# Nanobody replacements at the ClpC interface

The target is the ATP-dependent Clp protease ATP-binding subunit ClpC from Streptosporangiaceae, possibly a single domain of it.

Target sequence: MFEKFTDRARQVVILSQNEARTLGHGSIDTEHILLGLLREGGGLAAQVLTSLGLSLEDVRLRVKEIVGHGQSAPPEFLPYTAAAGAVLQSSNQESAQRGHDRIGTEHILLALLRDRGSVAAQILVACGLDNDRVARATEELVRQYYPAG

Starting nanobody, numbered sequentially rather than by an antibody scheme: DVQLVESGGGSVQAGGSLRLSCAASGKTFSNLNVGWFRQAPGKEREGVAAGYAGSSSRYYADSVKGRFTVSLDNAENTVYLQMNSLKPEDTALYYCAANQDRFAGEAVFYIMKYWGQGTQVTVSS

Co-folded model of the target and the binder:
Amino acid sequence: MFEKFTDRARQVVILSQNEARTLGHGSIDTEHILLGLLREGGGLAAQVLTSLGLSLEDVRLRVKEIVGHGQSAPPEFLPYTAAAGAVLQSSNQESAQRGHDRIGTEHILLALLRDRGSVAAQILVACGLDNDRVARATEELVRQYYPAG
Amino acid sequence: DVQLVESGGGSVQAGGSLRLSCAASGKTFSNLNVGWFRQAPGKEREGVAAGYAGSSSRYYADSVKGRFTVSLDNAENTVYLQMNSLKPEDTALYYCAANQDRFAGEAVFYIMKYWGQGTQVTVSS
């Protein structure tokens, strides 16, 4: 699976860590993946999220409000929470079940949306959305992008 | 652009040792994150060990912790995976992979851009 991640999907993973570090958090969780998707900016996930009215700055504010700011010196190595690790692993399943040969930002977003109890889900609610609405919008854009599948 | 070539695979009895090598061209390993992966027949590829650009820090999967060691030879621009106390469950095709972005943490396996062709390790009981 690891070899199937697109360049944009790999960038989302890198940016998720950067967002967690900037916030002083001691682990990478679902809200950091959401921030990474928006910060990457060019993939199908970012297109869906911005079309629904989300901005990177608004979501950063919501993350600070709900989770808080962490310590000034987080650990050098940031572990993934179980929920965040499951998102990355499940991204392969989202691609494979659709017959896609790569794992893109859209598959990370679809995997993220499977967990309705996550901090990322709470942030979407705080922004006037919900996982089902975002998932439907994502599915529609994916169908347009992959017409043969 | 980075090309990676693994070597050092082979057959060994359980309890034995092997050392895999990964040679790079194009960039120096001191500037790369490096990951060792393995894939057994019919299973998904998994990350087993990693080193980080500009750091002496290492990460090991629980299944290999204490048995596998990653090291770097700057003079030869080569990364090694020392595998001790080998078990039949370690039988797999082993891959070296690399990425140039600054990163730290166990998610490094998800950012690997450059991949080797793999070298076979077979551990008999």

Every structure and outcome here comes from computer prediction, not laboratory measurement.

## CDR3 near the target's N-terminus

Problem: How does G105P/Y110F, in CDR3, compare with the starting design, our first reference?

Solution: Predicted affinity is far lower. Binder Gly105 only grazes the target, whereas Tyr110 rests against target Phe2, Phe5, Val13 and Leu88. The candidate has no reliable pose; proline's rigidity or the missing tyrosine hydroxyl could be responsible.

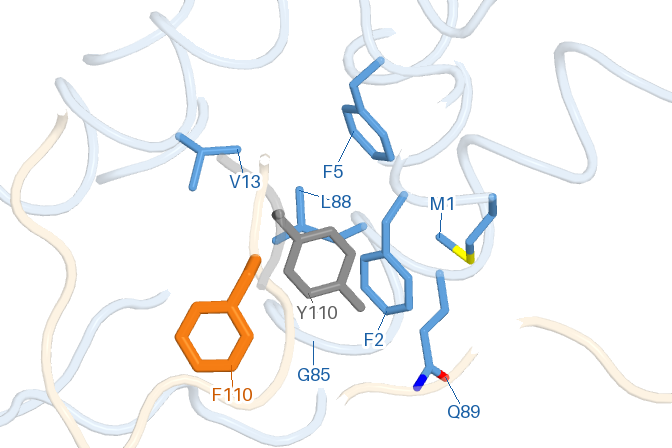
Y110F near target Phe2, Phe5, Val13 and Leu88, with the old side chain gray, the new one orange and target residues blue. In every panel, a dashed line is a polar contact in that particular model; the description keeps to bonds found in a majority of the models.

Problem: What does E106A/F109M do?

Solution: It underperforms badly in silico. In the reference, binder Glu106 lies against target Pro79 and Phe109 against target Phe2. The model cannot place the candidate confidently, perhaps because alanine offers less surface and methionine lacks a flat ring.

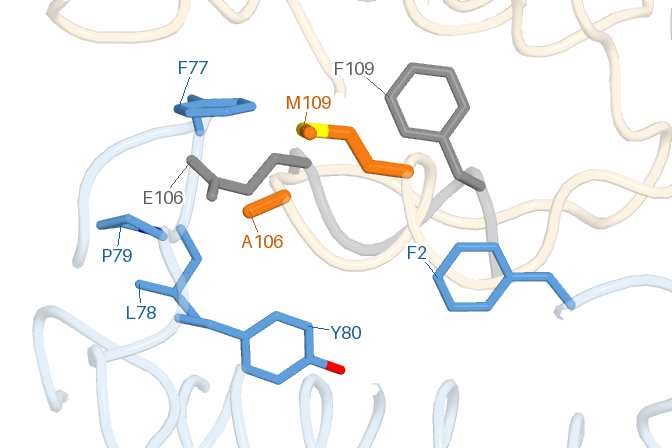
E106A/F109M with target Phe2, Pro79 and Tyr80.

Problem: How does the aromatic pair F109W/Y110F fare?

Solution: The predicted loss is large. Both original rings touch target Phe2, and no dependable pose survives their replacement. Tryptophan may be too bulky, or the hydroxyl may matter, so aromatic character alone seems insufficient.

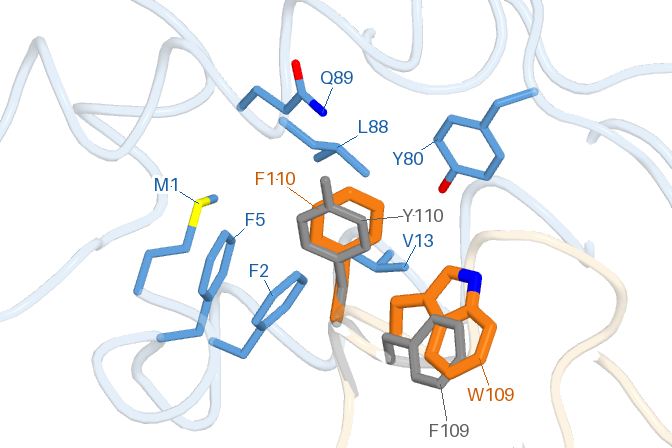
F109W/Y110F on the reference pose, near target Phe2, Phe5 and Leu88.

## CDR2, CDR3 and the Phe77 loop

Problem: What follows from Y52V/S55T in CDR2?

Solution: The candidate is much less likely to bind, by the model. Binder Tyr52 leans on target Phe77, while Ser55 just brushes target Glu76. The new pose is uncertain, plausibly because valine cannot reproduce the contact between rings.

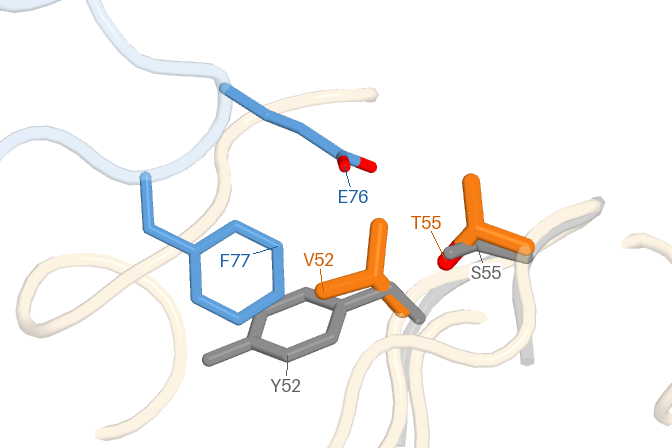
Y52V/S55T on the reference pose, beside target Glu76 and Phe77.

Problem: Does Y52E/F103Y, spanning CDR2 and CDR3, raise or lower predicted affinity?

Solution: Predicted affinity falls sharply, and the binder's placement becomes unreliable. Glutamate brings a charge where Tyr52 met the nonpolar target Phe77. Tyrosine adds a hydroxyl where Phe103 covered Val13, Ile14 and Gln17 on a target helix. Either could be costly.

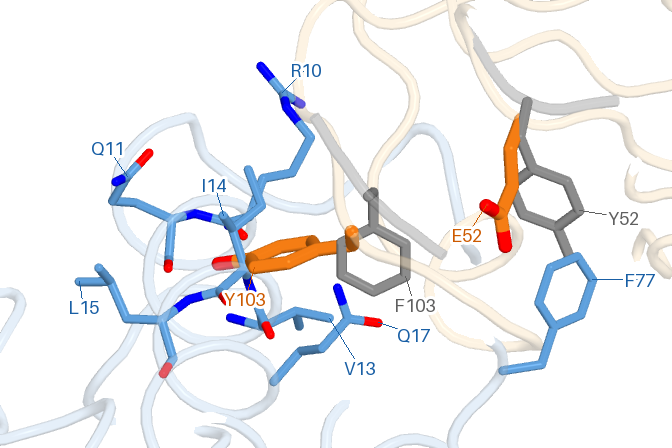
Y52E/F103Y on the reference pose, with target Val13, Ile14, Gln17 and Phe77.

Problem: What about Y52L/F103S at the same positions?

Solution: This pair is predicted to weaken binding greatly. It removes both the ring facing target Phe77 and the ring over target Val13 and Ile14, leaving no trustworthy pose. Leucine is hydrophobic but not flat, and serine is small and polar.

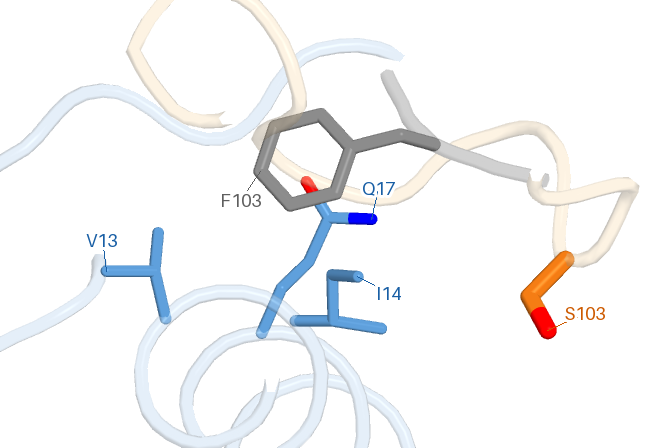
F103S on the reference pose, near target Val13, Ile14 and Gln17.

## CDR3 along the Val13 helix and Tyr80

Problem: How does F103G/Y110R compare with the reference?

Solution: It is a large predicted loss, with no settled pose. Glycine removes the side chain over target Ile14, and arginine brings charge to the hydrophobic patch of target Phe2, Phe5, Val13 and Leu88, probably a poor match.

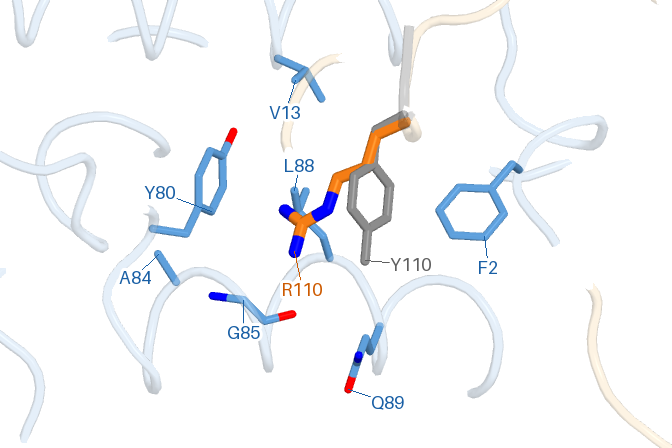
Y110R on the reference pose, among target Phe2, Val13, Tyr80 and Leu88.

Problem: What is the effect of E106S/A107L?

Solution: By the model, binding becomes far less likely. Binder Glu106 and Ala107 sit against target Pro79 and Tyr80, respectively. The candidate cannot be placed reliably; serine may be too short, or leucine too large for alanine's space.

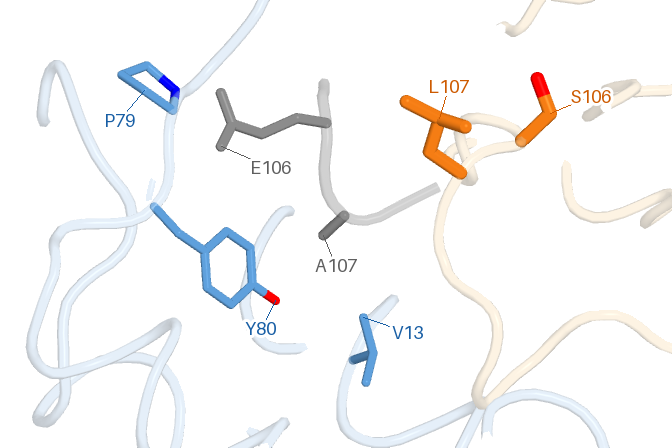
E106S/A107L on the reference pose, beside target Pro79 and Tyr80.

Problem: How does D101S/F103N perform?

Solution: It underperforms heavily in silico and yields no convincing pose. Binder Asp101 and Phe103 both touch target Ile14, and the smaller, polar replacements may cover that hydrophobic side chain poorly.

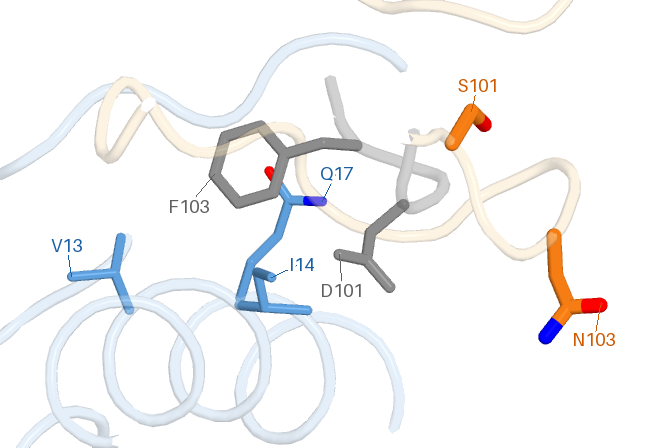
D101S/F103N on the reference pose, near target Val13, Ile14 and Gln17.

Problem: What happens with Y52F/F103V?

Solution: Predicted affinity is higher, and this candidate becomes the reference. Binder Phe52 keeps the contact with target Phe77, while Val103 only skims target Gln17. Elsewhere, binder Glu106 moves from target Pro79 to Tyr80, Tyr110 also reaches Tyr80, and Ile111 gains target Arg10.

A ring at 103 is therefore dispensable in this pairing. The new contacts may compensate for its loss, but neither replacement can take the credit alone.

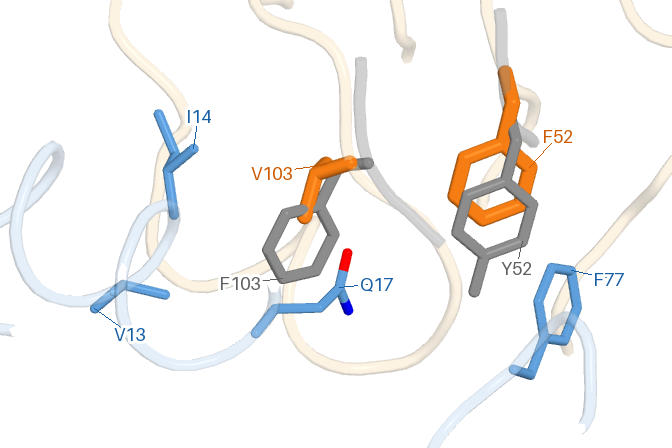
Y52F/F103V with target Val13, Ile14, Gln17 and Phe77.

## Around Tyr80, Phe77 and Gln17

Problem: On the new reference, what does R58K/E106G do?

Solution: It is predicted to weaken binding substantially. Binder position 58 makes only glancing contact with target Phe77 as either arginine or lysine. Glu106 rested on target Tyr80, whereas glycine merely brushes Tyr80 and Leu78. Lost packing and a looser CDR3 are plausible causes, though lysine may contribute.

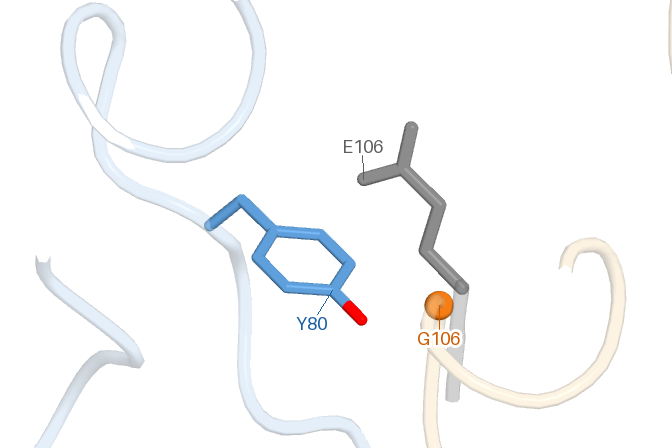
E106G beside target Tyr80.

Problem: How does A104P/Y110I, in CDR3, fare?

Solution: The candidate is far less likely to bind, by the model, and its pose is unresolved. Binder Ala104 touches target Phe77 and hydrogen-bonds through its backbone to target Gln17, a geometry proline could disturb. Isoleucine probably cannot span Tyr110's patch, which runs from target Phe2 to Tyr80.

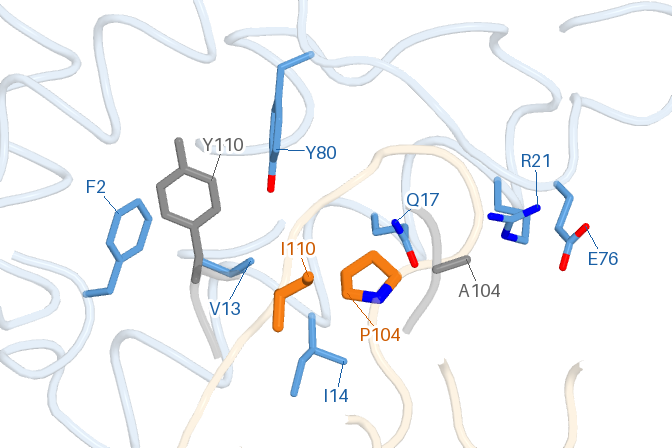
A104P/Y110I on the reference pose, with target Phe2, Gln17 and Tyr80.

Problem: What results from Y59F/F109N, in CDR2 and CDR3?

Solution: A steep predicted loss follows, with no reliable placement. Binder Tyr59 lies against target Phe77, and phenylalanine keeps its ring. Asparagine removes the ring that met target Phe2, making it the likelier cause, though the two are not tested separately.

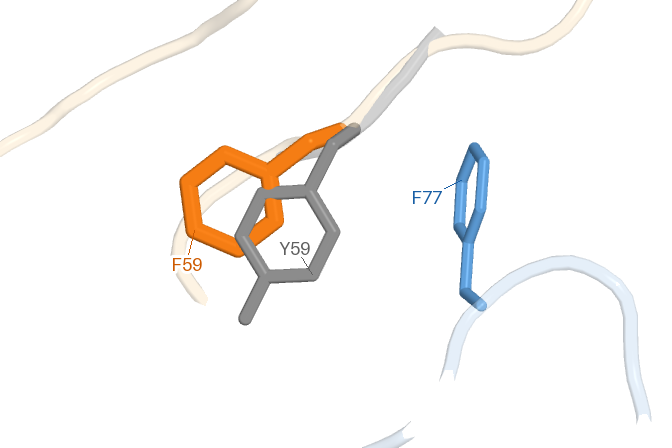
Y59F on the reference pose, next to target Phe77.

Problem: How does A53L/A104S, also in CDR2 and CDR3, compare?

Solution: It outperforms the reference in silico and takes its place. Binder position 53 has no consistent target contact before or after. Ser104 keeps the backbone hydrogen bond to target Gln17 and the contact with Phe77, and adds hydrogen bonds to target Arg21 and the Glu76 backbone. A small hydroxyl seems to suit this polar spot, although Leu53 could help indirectly.

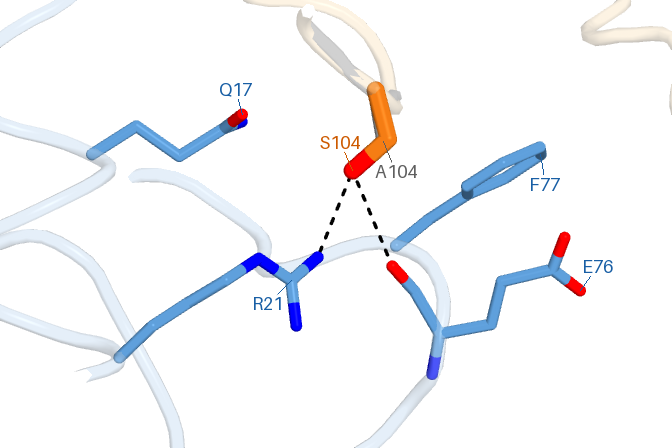
A104S with target Gln17, Arg21, Glu76 and Phe77.

Problem: What does S57T/Y110D do to this reference?

Solution: Predicted affinity is much lower, with no dependable pose. Binder Ser57 hydrogen-bonds to target Glu76 and touches Phe77, where threonine's extra methyl might crowd. Tyr110 covers its hydrophobic patch and, in this reference, hydrogen-bonds to target Gln89. Short, charged aspartate is unlikely to fill both roles.

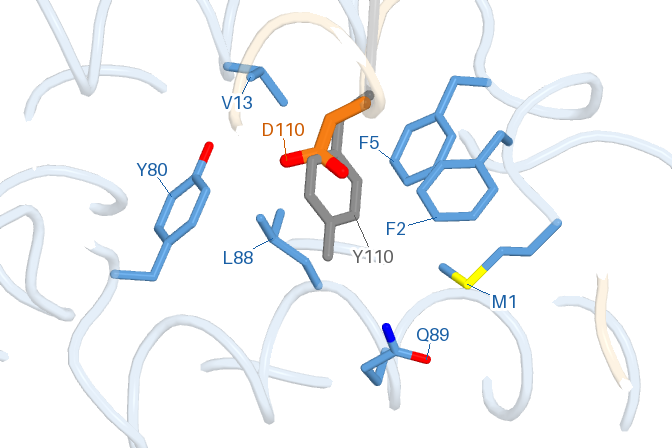
Y110D on the reference pose, among target Phe2, Tyr80, Leu88 and Gln89.

## What this target wants from a binder

The best design carries Y52F/A53L/F103V/A104S. It outperforms the start in silico, and its interface is predicted with confidence.

Final sequence: DVQLVESGGGSVQAGGSLRLSCAASGKTFSNLNVGWFRQAPGKEREGVAAGFLGSSSRYYADSVKGRFTVSLDNAENTVYLQMNSLKPEDTALYYCAANQDRVSGEAVFYIMKYWGQGTQVTVSS

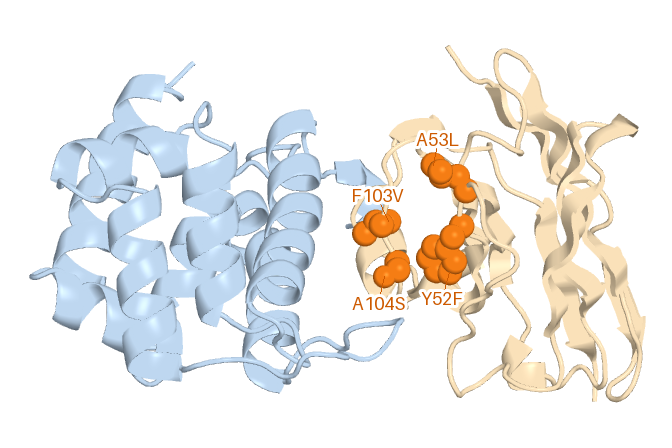
The whole final complex, with the target pale blue, the binder pale orange and side chains that differ from the start as orange spheres.

The predictions favor aromatic cover for target Phe2, supplied by binder Phe109, Tyr110 and the framework's Phe37 and Trp115. Tyr110 also reaches target Phe5, Val13, Tyr80, Leu88 and Gln89. Nearby, binder Arg45 forms a salt bridge with target Glu3.

At target Phe77, they favor rings at binder positions 52 and 59, with small serines at 57 and 104 that hydrogen-bond to the polar surroundings. Binder Glu106 and Ala107 pack against target Tyr80. Asp101, Ile111 and Lys113 together cover the helix bearing target Arg10, Val13 and Ile14, and valine is accepted at binder position 103.

The predictions disfavor candidates that replace binder Phe109 or Tyr110, lose the ring at 52, shorten Glu106, enlarge Ala107, or put proline at 104 or 105. Because every candidate pairs two replacements, these position-by-position preferences remain inferences.